Side-chain changes in a nanobody against a DNA repair methyltransferase

The target is a methylated-DNA--[protein]-cysteine S-methyltransferase from Actinomycetota: MLAVTRIKTPWSPLTIIADNDCVVSSWFGEQSHHPVACDEPIRKTRSIDGVTEAVGAWLDGDLSSLDQVKVRQSGGPFFEQVWTVMREVSAGETVSYGELAMLAGRPRAARAVGTACATNSVAPFVPCHRVVTATGRIGAYGYGVDLKVALLRHEGAI

The starting binder is a nanobody (VHH) of 125 residues: QVQLVESGGGVVQTGDSLMLSCTVSGHTSSTYPMGWFRQTPRKQREFVAAIRRLGAITIYGNSVKGRFTVSRDNAKNMVYLRMNSLKPEDTAVYFCAVGNWRPLRGVSPETADYWGQGTQVTVSS

The predicted pose of the binder on its target:
């Protein structure tokens, strides 16, 4: 059963679509869109068990609380590997696109890692905001560089 | 304070398999990187395997790559080392350890924060 909820944050609202306790889509911003292509009805709800609590805890400073939230998103084997190893980057840390490419098994694929970040459909649970350039410059973010900076500051990475 | 307790050591024959366990206590968080090291008499501790906090990244020493597998169950605060195709040169005291080992940095005993007491593995010819 798919459910949708919207959580206020200090920066912009976070919309989450989950299949039970598994997040299948989430995005920041005021826009209402449904990147989950399915015919199933999506039930509006105030909370999603385990997920809403984890986001609230993360907002309140328990920065590791998102780590155990189940996620599901589809891509080729390399993108799925990038998203999997990306979750090992803790709140308060960053990793470069090249470093993440190496960890994901393709050391020369930093550009493809950038594309995996851009196509990540479950921010911030898969934490593409923690991926930065080799010189430490913030880089692009699908929801705007200002939000990426705010998330990194919230997590103490900058 | 963190306490680490290894178990599962014993005497086995060449070619056997054995699984070691490490129980972590004294913290409410199971998000630390964990490692396995081993030591023979008169030698420094040798790196065996490491696993990152969520289990998606593992690192192996060259002498055990392909034979040993490290895994973890964070709900149980447990880390495991499955040792296959054991050889007499695998005979050692095996220690689990906690360290903040980043994936692209060296993994060495000097950078460990906490150690277990160790468990003996003896592989007979």
């Amino acid at each position: 059963m798919l459910a949708v909820t919207r959580i206020k944050t200090p920066w912009s609202p976070l919309t989450i679509i989950a299949d039970n306790d598994c997040v299948v889509s989430s995005w920041f911003g005021e826009q209402s869109h449904h990147p989950v292509a399915c015919d199933e009805p999506i039930r509006k709800t105030r909370s999603i068990d385990g997920v809403t609590e984890a986001v609230g805890a993360w907002l309140d400073g328990d920065l590791s609380s998102l780590d155990q939230v189940k996620v599901r998103q589809s891509g080729g084997p390399f993108f799925e590997q990038v998203w999997t190893v990306m979750r090992e980057v803790s709140a308060g840390e960053t990793v470069s696109y090249g470093e993440l490419a190496m960890l994901a098994g393709r050391p020369r694929a930093a550009r493809a890692v950038g594309t995996a970040c851009a196509t990540n459909s479950v921010a911030p649970f898969v934490p593409c905001h923690r991926v930065v350039t080799a010189t430490g410059r913030i880089g692009a973010y699908g929801y705007g560089v200002d939000l990426k900076v705010a998330l990194l500051r919230h997590e103490g990475a900058i | 304070q963190v306490q680490l307790v290894e178990s599962g050591g014993g005497v086995v024959q060449t070619g056997d398999s054995l699984m070691l366990s490490c129980t972590v206590s004294g913290h409410t968080s199971s998000t630390y990187p964990m490692g396995w090291f081993r030591q023979t008499p008169r030698k420094q501790r040798e790196f065996v395997a490491a696993i990152r906090r969520l289990g998606a990244i593992t690192i192996y020493g060259n002498s055990v790559k392909g034979r040993f597998t490290v895994s973890r169950d964070n709900a149980k605060n447990m880390v495991y080392l499955r040792m296959n195709s054991l050889k007499p040169e695998d005979t050692a005291v095996y220690f689990c350890a906690v360290g903040n080992w980043r994936p692209l940095r060296g993994v060495s005993p000097e950078t460990a924060d906490y150690w277990g007491q160790g468990t003996q593995v003896t592989v007979s010819s």

The site in question includes helical residues of the target (Ser64, Asp67, Thr84, Val85, Arg87, Glu88, Glu99, Leu103 and Arg130) and loop residues (Val89, Ser90, Glu93, Thr94 and Val95). Numbering runs sequentially along each chain and follows no antibody scheme. All structures and binding outcomes here are computational estimates, and none has been measured. Each mutant is built on the working design, the best one so far, and compared with it. At first that is the starting nanobody, which the model cannot place on the target with confidence.

The first mutant, T31S/L54E, is less likely to bind, by the model. It removes a methyl group in CDR1 and replaces a hydrophobic CDR2 side chain with an acid. Neither version has a reliable position on the target, so contacts cannot explain the drop.

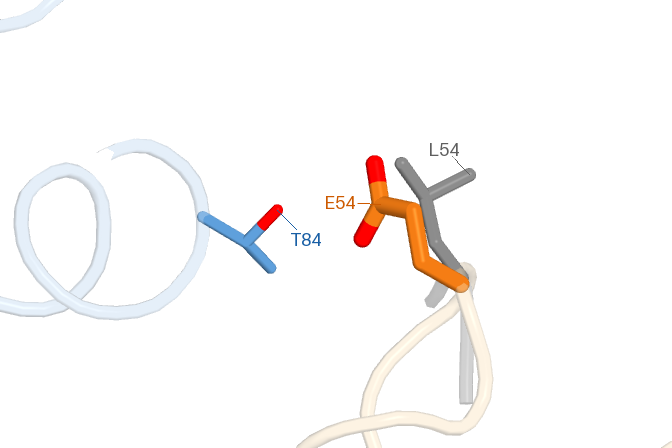
L54E near target Thr84, with the old binder laid onto the new pose, the old side chain in gray, the new one in orange and target residues in blue. These views use one predicted model apiece and draw its polar contacts as dashes; a bond that most other predictions lack is treated as absent in the text.

R52K/L104R also lowers the predicted chance of binding. CDR2 keeps a long, positive side chain at 52, and CDR3 gains another at 104. The placement remains uncertain, and neither change is kept.

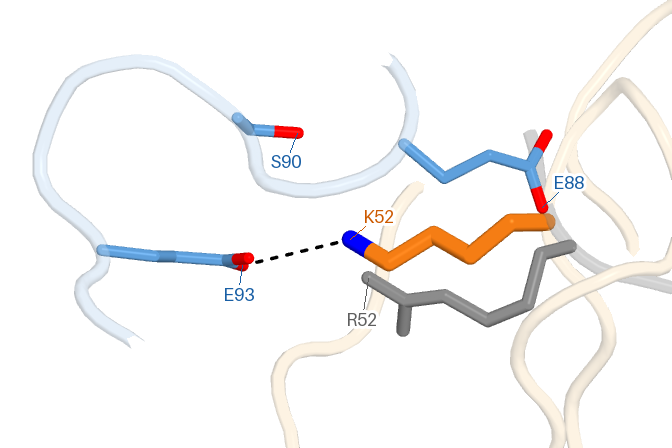
R52K with target Glu88, Ser90 and Glu93.

With R53Y/P103F, the model again finds binding less likely. Aromatic rings replace a charge in CDR2 and a backbone-constraining proline in CDR3, but there are still no dependable contacts to interpret.

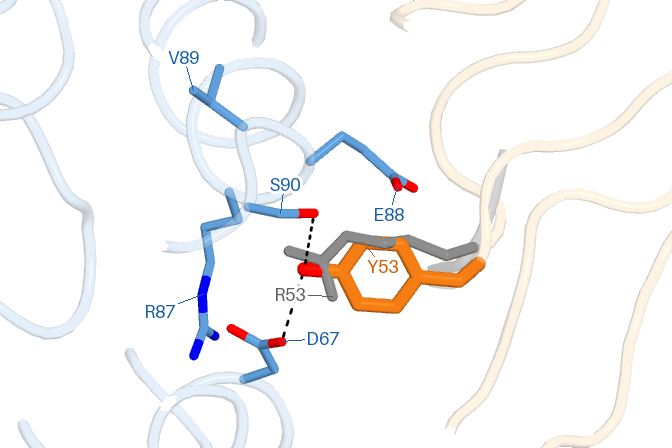
R53Y with target Asp67 and Arg87 through Ser90.

R52S/R105L is far more likely to bind, by the model, and becomes the working design. A well-defined interface now appears. In CDR2, Ser52 sits against target Glu88 and hydrogen-bonds to it, while in CDR3, Leu105 rests on target Glu99 and Leu103. A short hydroxyl side chain may let CDR2 approach Glu88 more closely than arginine would, and leucine suits both the target's leucine and the hydrocarbon stem of a glutamate. Since the changes arrive together, their shares of the gain are unknown.

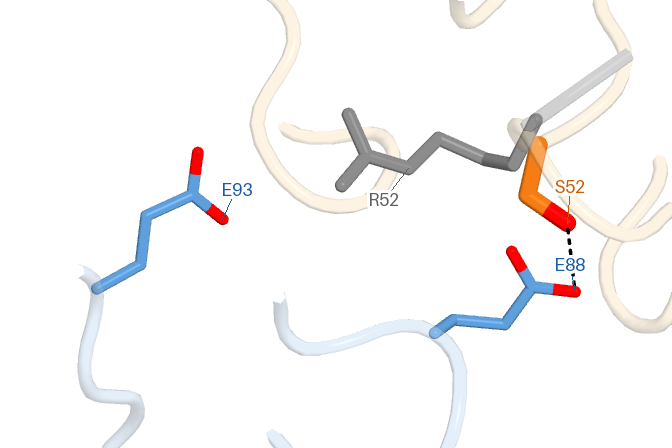
R52S with target Glu88 and Glu93.

R53E/P103K makes predicted binding much less likely. In the working design, Arg53 forms a salt bridge with target Asp67 and hydrogen-bonds to Ser90 and the backbone of Arg87 and Glu88, despite the like charge of target Arg130 nearby. The binder's Pro103 lies against target Glu88 and Leu103. The mutant has no settled placement. Glutamate at 53 would face an acid it probably repels, and lysine at 103 would replace a compact ring with a flexible, charged chain.

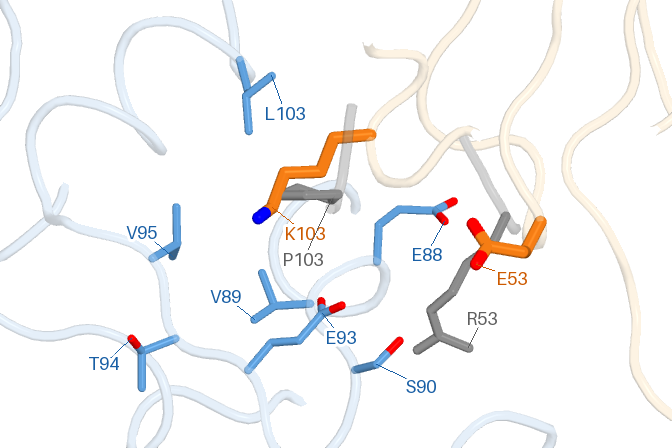
R53E/P103K with target Glu88, Ser90, Glu93 and Leu103.

For L54I/A56S, the model puts the likelihood of binding lower. Both positions keep their backbone hydrogen bonds to target Glu88. Ile54 leans on target Asp67 where leucine met Arg87, and Ser56 adds a hydrogen bond to Glu88 but gives up alanine's contact with Thr84. Elsewhere, the binder's Ile57 and Pro103 lose touch with Glu88, and Leu105 with target Leu103. The added hydrogen bond apparently does not pay for the looser fit.

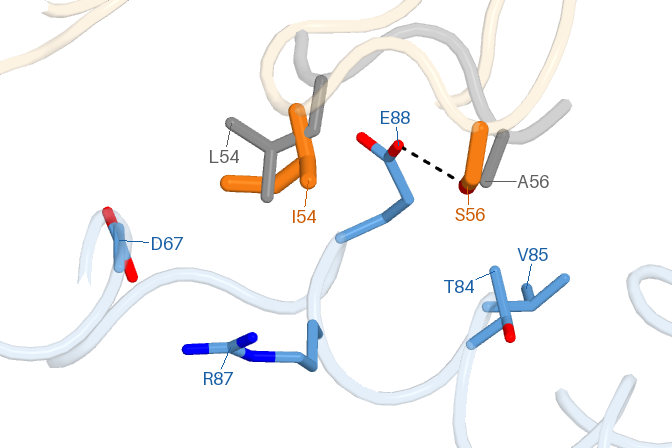
L54I/A56S with target Asp67, Thr84, Arg87 and Glu88.

R53S/L105I is far less likely to bind, by the model, which can no longer place it reliably. Serine has neither the charge nor the reach that Arg53 uses to pair with target Asp67. Isoleucine is as hydrophobic as leucine, but it branches next to the backbone and may fit Glu99 and Leu103 of the target less well. Either change could be responsible.

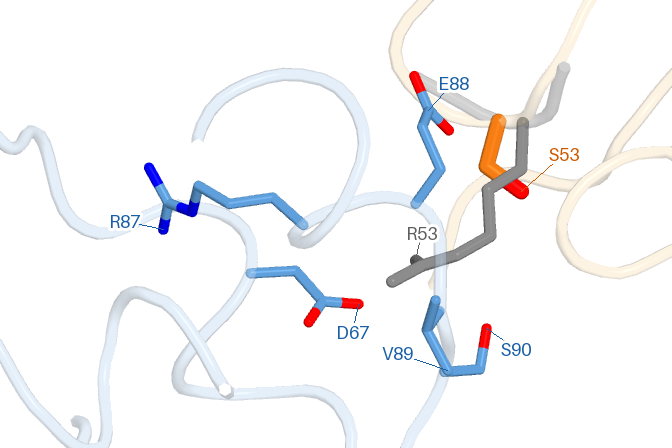
R53S with target Asp67 and Arg87 through Ser90.

The predicted chance of binding falls with L54Q/L105K. Gln54 retains the contact and backbone hydrogen bond with target Glu88 but leaves Arg87. Lys105 makes a salt bridge with target Glu99 in place of leucine's snug contact with that residue and Leu103. The binder's Ala56 gains target Val85, while Pro103 loses Glu88. An exposed salt bridge competes with water, and it may be worth less here than the nonpolar surface it replaces.

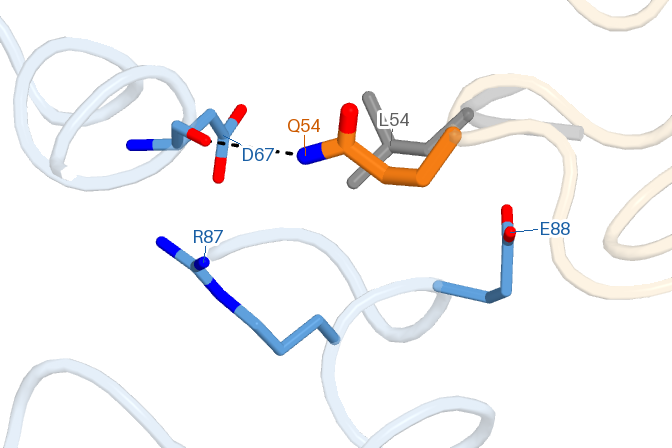
L54Q with target Asp67, Arg87 and Glu88.

L54N/P103Q leaves the nanobody much less likely to bind in the model. Polar amides replace the leucine that covered target Arg87 and Glu88 and the proline that met target Glu88 and Leu103, and the placement becomes uncertain. Lost nonpolar contact is a plausible cause, as is a more flexible CDR3. Ser52 and Leu105 remain the only changes carried forward.

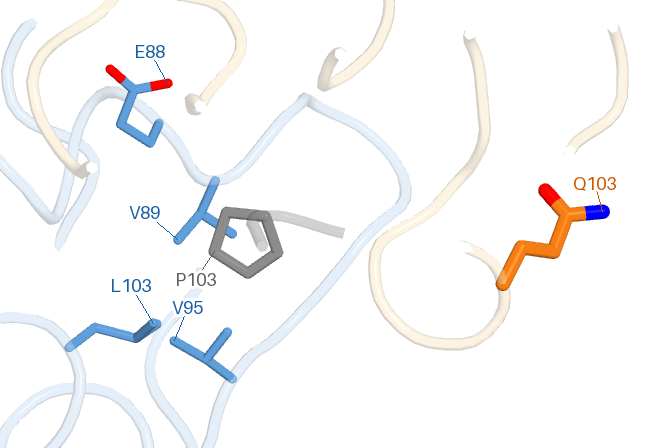
P103Q with target Glu88, Val89, Val95 and Leu103, the mutant laid onto the earlier design's pose.

Y32K/G106S is more likely to bind, by the model, and takes over as the working design. Neither position 32 in CDR1 nor 106 in CDR3 touches the target consistently, before or after. The one new contact is between the binder's Pro103 and target Val89. Serine in place of glycine might steady CDR3, but the contacts do not establish a cause.

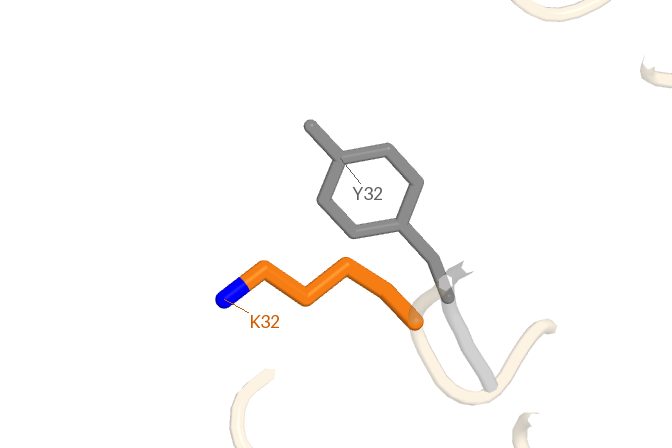
Y32K, with no target residue close enough to be drawn.

S30V/R53K raises the predicted likelihood of binding, and both changes join the working design. Val30 in CDR1 grazes target Ser64, where serine had no lasting contact. Lys53 preserves the salt bridge to Asp67, the hydrogen bond to Ser90 and its own backbone hydrogen bond to Glu88, and it remains near Arg130. It gives up arginine's hydrogen bonds to the target backbone and lies against Glu88 instead of Ser90. This suggests that a long, positive side chain matters more than arginine's particular bonding pattern, though Val30 may share the credit.

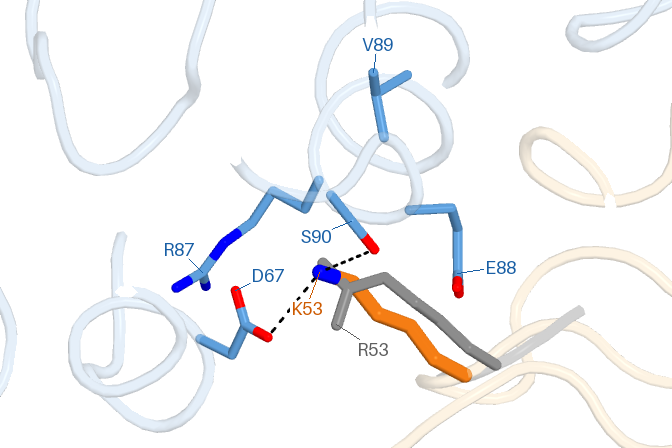
R53K with target Asp67 and Arg87 through Ser90.

By the model, L54Y/R102K is less likely to bind. Tyr54 keeps its hold on target Glu88, hydrogen-bonds to Asp67 and reaches Gln68, but loses Arg87. The binder's Ala56 gains target Thr84, and Lys53 is no longer close to Arg130. The clearer loss is in CDR3, where Arg102 lay along target Glu93, hydrogen-bonded to the Thr94 backbone and formed a salt bridge with Glu99. Lys102 keeps only the Glu93 contact. Here arginine's broad, forked tip seems to do something that charge alone cannot.

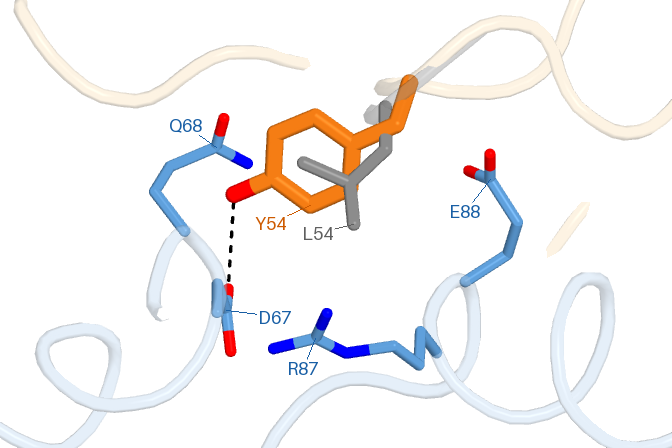
L54Y with target Asp67, Gln68, Arg87 and Glu88.

Binding is also predicted to be less likely for S29D/L105V. Position 29 brushes target Ser64 as either serine or aspartate. Val105, a carbon shorter than leucine, no longer makes steady contact with target Glu99 or Leu103. Its neighbors slip too, with Arg102 losing its salt bridge to Glu99 and Pro103 losing Glu88 and Val89. Leu105 may therefore help seat this whole stretch of CDR3.

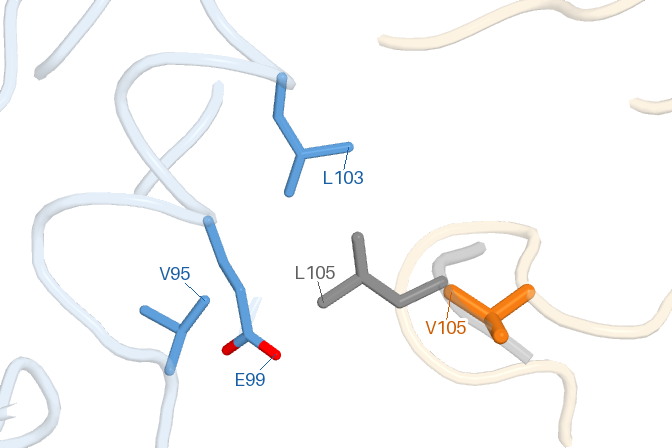
L105V with target Val95, Glu99 and Leu103.

R102N/P103H brings a large drop in the modelled chance of binding. Asn102 touches and hydrogen-bonds to target Glu93, but the short, neutral side chain loses arginine's links to Thr94 and Glu99. His103 keeps target Val89 and Leu103 and trades Glu88 for Val95. As with lysine at 102, holding Glu93 alone appears insufficient, and removing proline's constraint on the loop may add to the cost.

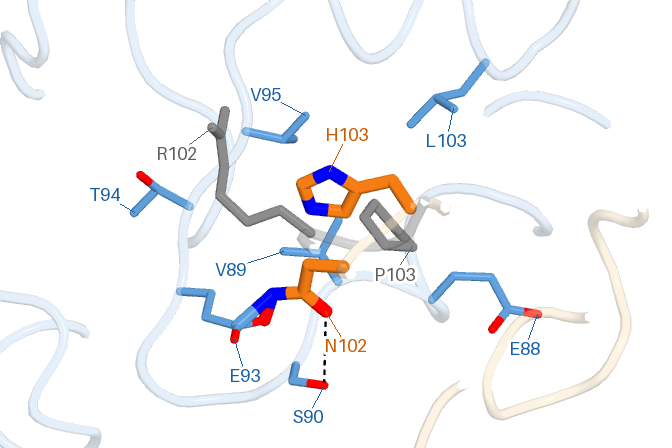
R102N/P103H with target Glu88, Val89, Glu93, Thr94, Val95 and Leu103.

The model rates G55R/L105N far less likely to bind and finds no dependable placement for it. Gly55 had hydrogen-bonded to target Glu88 through its backbone. Glycine permits tight turns that other residues resist, so arginine may distort CDR2 despite offering a complementary charge. Meanwhile, asparagine at 105 puts a polar group where leucine met target Leu103. The two effects cannot be separated.

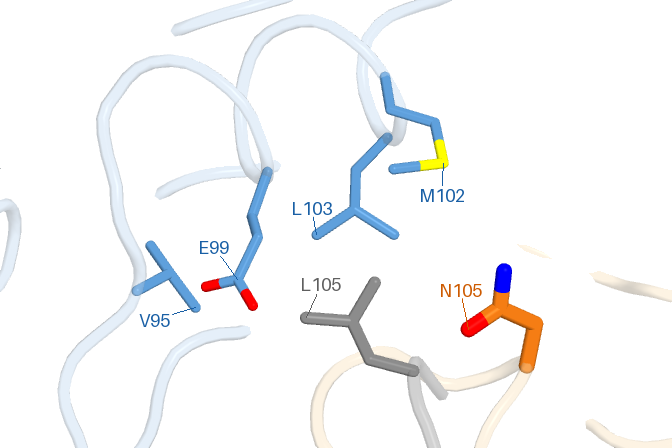
L105N with target Val95, Glu99, Met102 and Leu103, the mutant laid onto the earlier design's pose.

S52Y/L54I is much less likely to bind, according to the model. Ile54 reproduces leucine's contacts, while Tyr52 still touches target Glu88 but loses serine's hydrogen bond. The binder's Ile57 gains a backbone hydrogen bond to Glu88, and Leu104 reaches target Glu99. However, Arg102 exchanges its links to Thr94 and Glu99 for a salt bridge with Glu93, and Pro103 leaves Glu88. The bulky ring may be pushing CDR3 out of position, although isoleucine at 54 has appeared in a poorer mutant before.

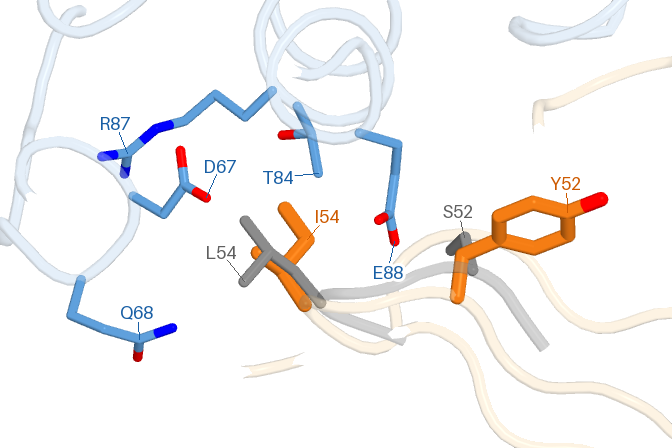
S52Y/L54I with target Asp67, Thr84, Arg87 and Glu88.

With S52Y/L105Y, the predicted likelihood of binding falls steeply. Tyr52 again lacks the hydrogen bond to target Glu88, and Tyr105 only skims Glu99, without reaching target Leu103. The binder's Thr31 gains a hydrogen bond to target Gln68, and Lys53 and Leu54 settle against Asp67, but Arg102 loses its Glu99 salt bridge and Pro103 loses Val89. The nanobody seems to tilt toward Asp67 at the expense of its CDR3 contacts.

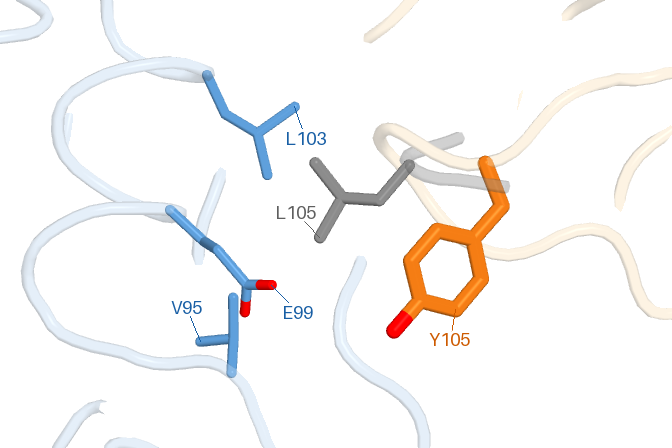
L105Y with target Val95, Glu99 and Leu103.

The best design overall carries S30V/Y32K/R52S/R53K/L105 changed from arginine to leucine (R105L) along with G106S. By the model, it is far more likely to bind than the starting nanobody, and its interface is predicted with confidence.

Its sequence is: QVQLVESGGGVVQTGDSLMLSCTVSGHTSVTKPMGWFRQTPRKQREFVAAISKLGAITIYGNSVKGRFTVSRDNAKNMVYLRMNSLKPEDTAVYFCAVGNWRPLLSVSPETADYWGQGTQVTVSS

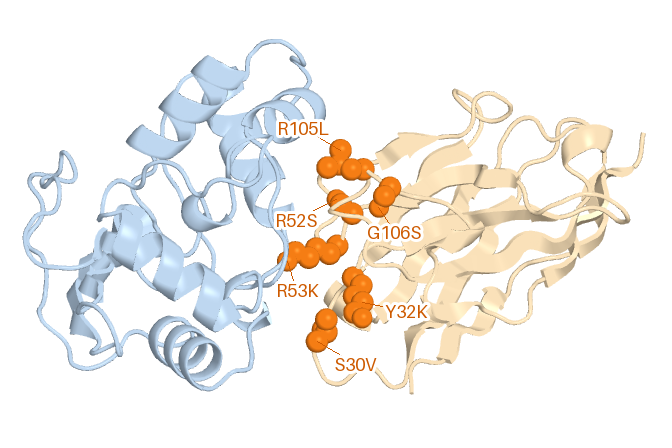
The whole final complex, with the target in pale blue, the binder in pale orange and the side chains that differ from the start as orange spheres.

The predictions favor a binder that wraps CDR2 around target Glu88. That means a small hydrogen-bonding serine at binder position 52, backbone hydrogen bonds from 53 through 56, and Ile57 against target Val85, Glu88 and Leu103. Position 53 does best with a long, positive side chain that reaches Asp67 and Ser90, while leucine at 54, glycine at 55 and alanine at 56 are worth preserving. In CDR3, the model prefers arginine at 102 to span target Glu93, Thr94 and Glu99, proline at 103 against target Glu88, Val89 and Leu103, and leucine at 105 over target Glu99 and Leu103.

The changes to avoid, on these predictions, are bulk at 52, loss of positive charge at 53, replacement of Arg102 or Pro103, and side chains at 105 that are polar, aromatic or branched next to the backbone. Because every change comes paired with another, these preferences are inferences. Across the mutants, though, a new hydrogen bond or salt bridge repeatedly fails to improve predicted binding when it comes with a looser fit of CDR3 against the target.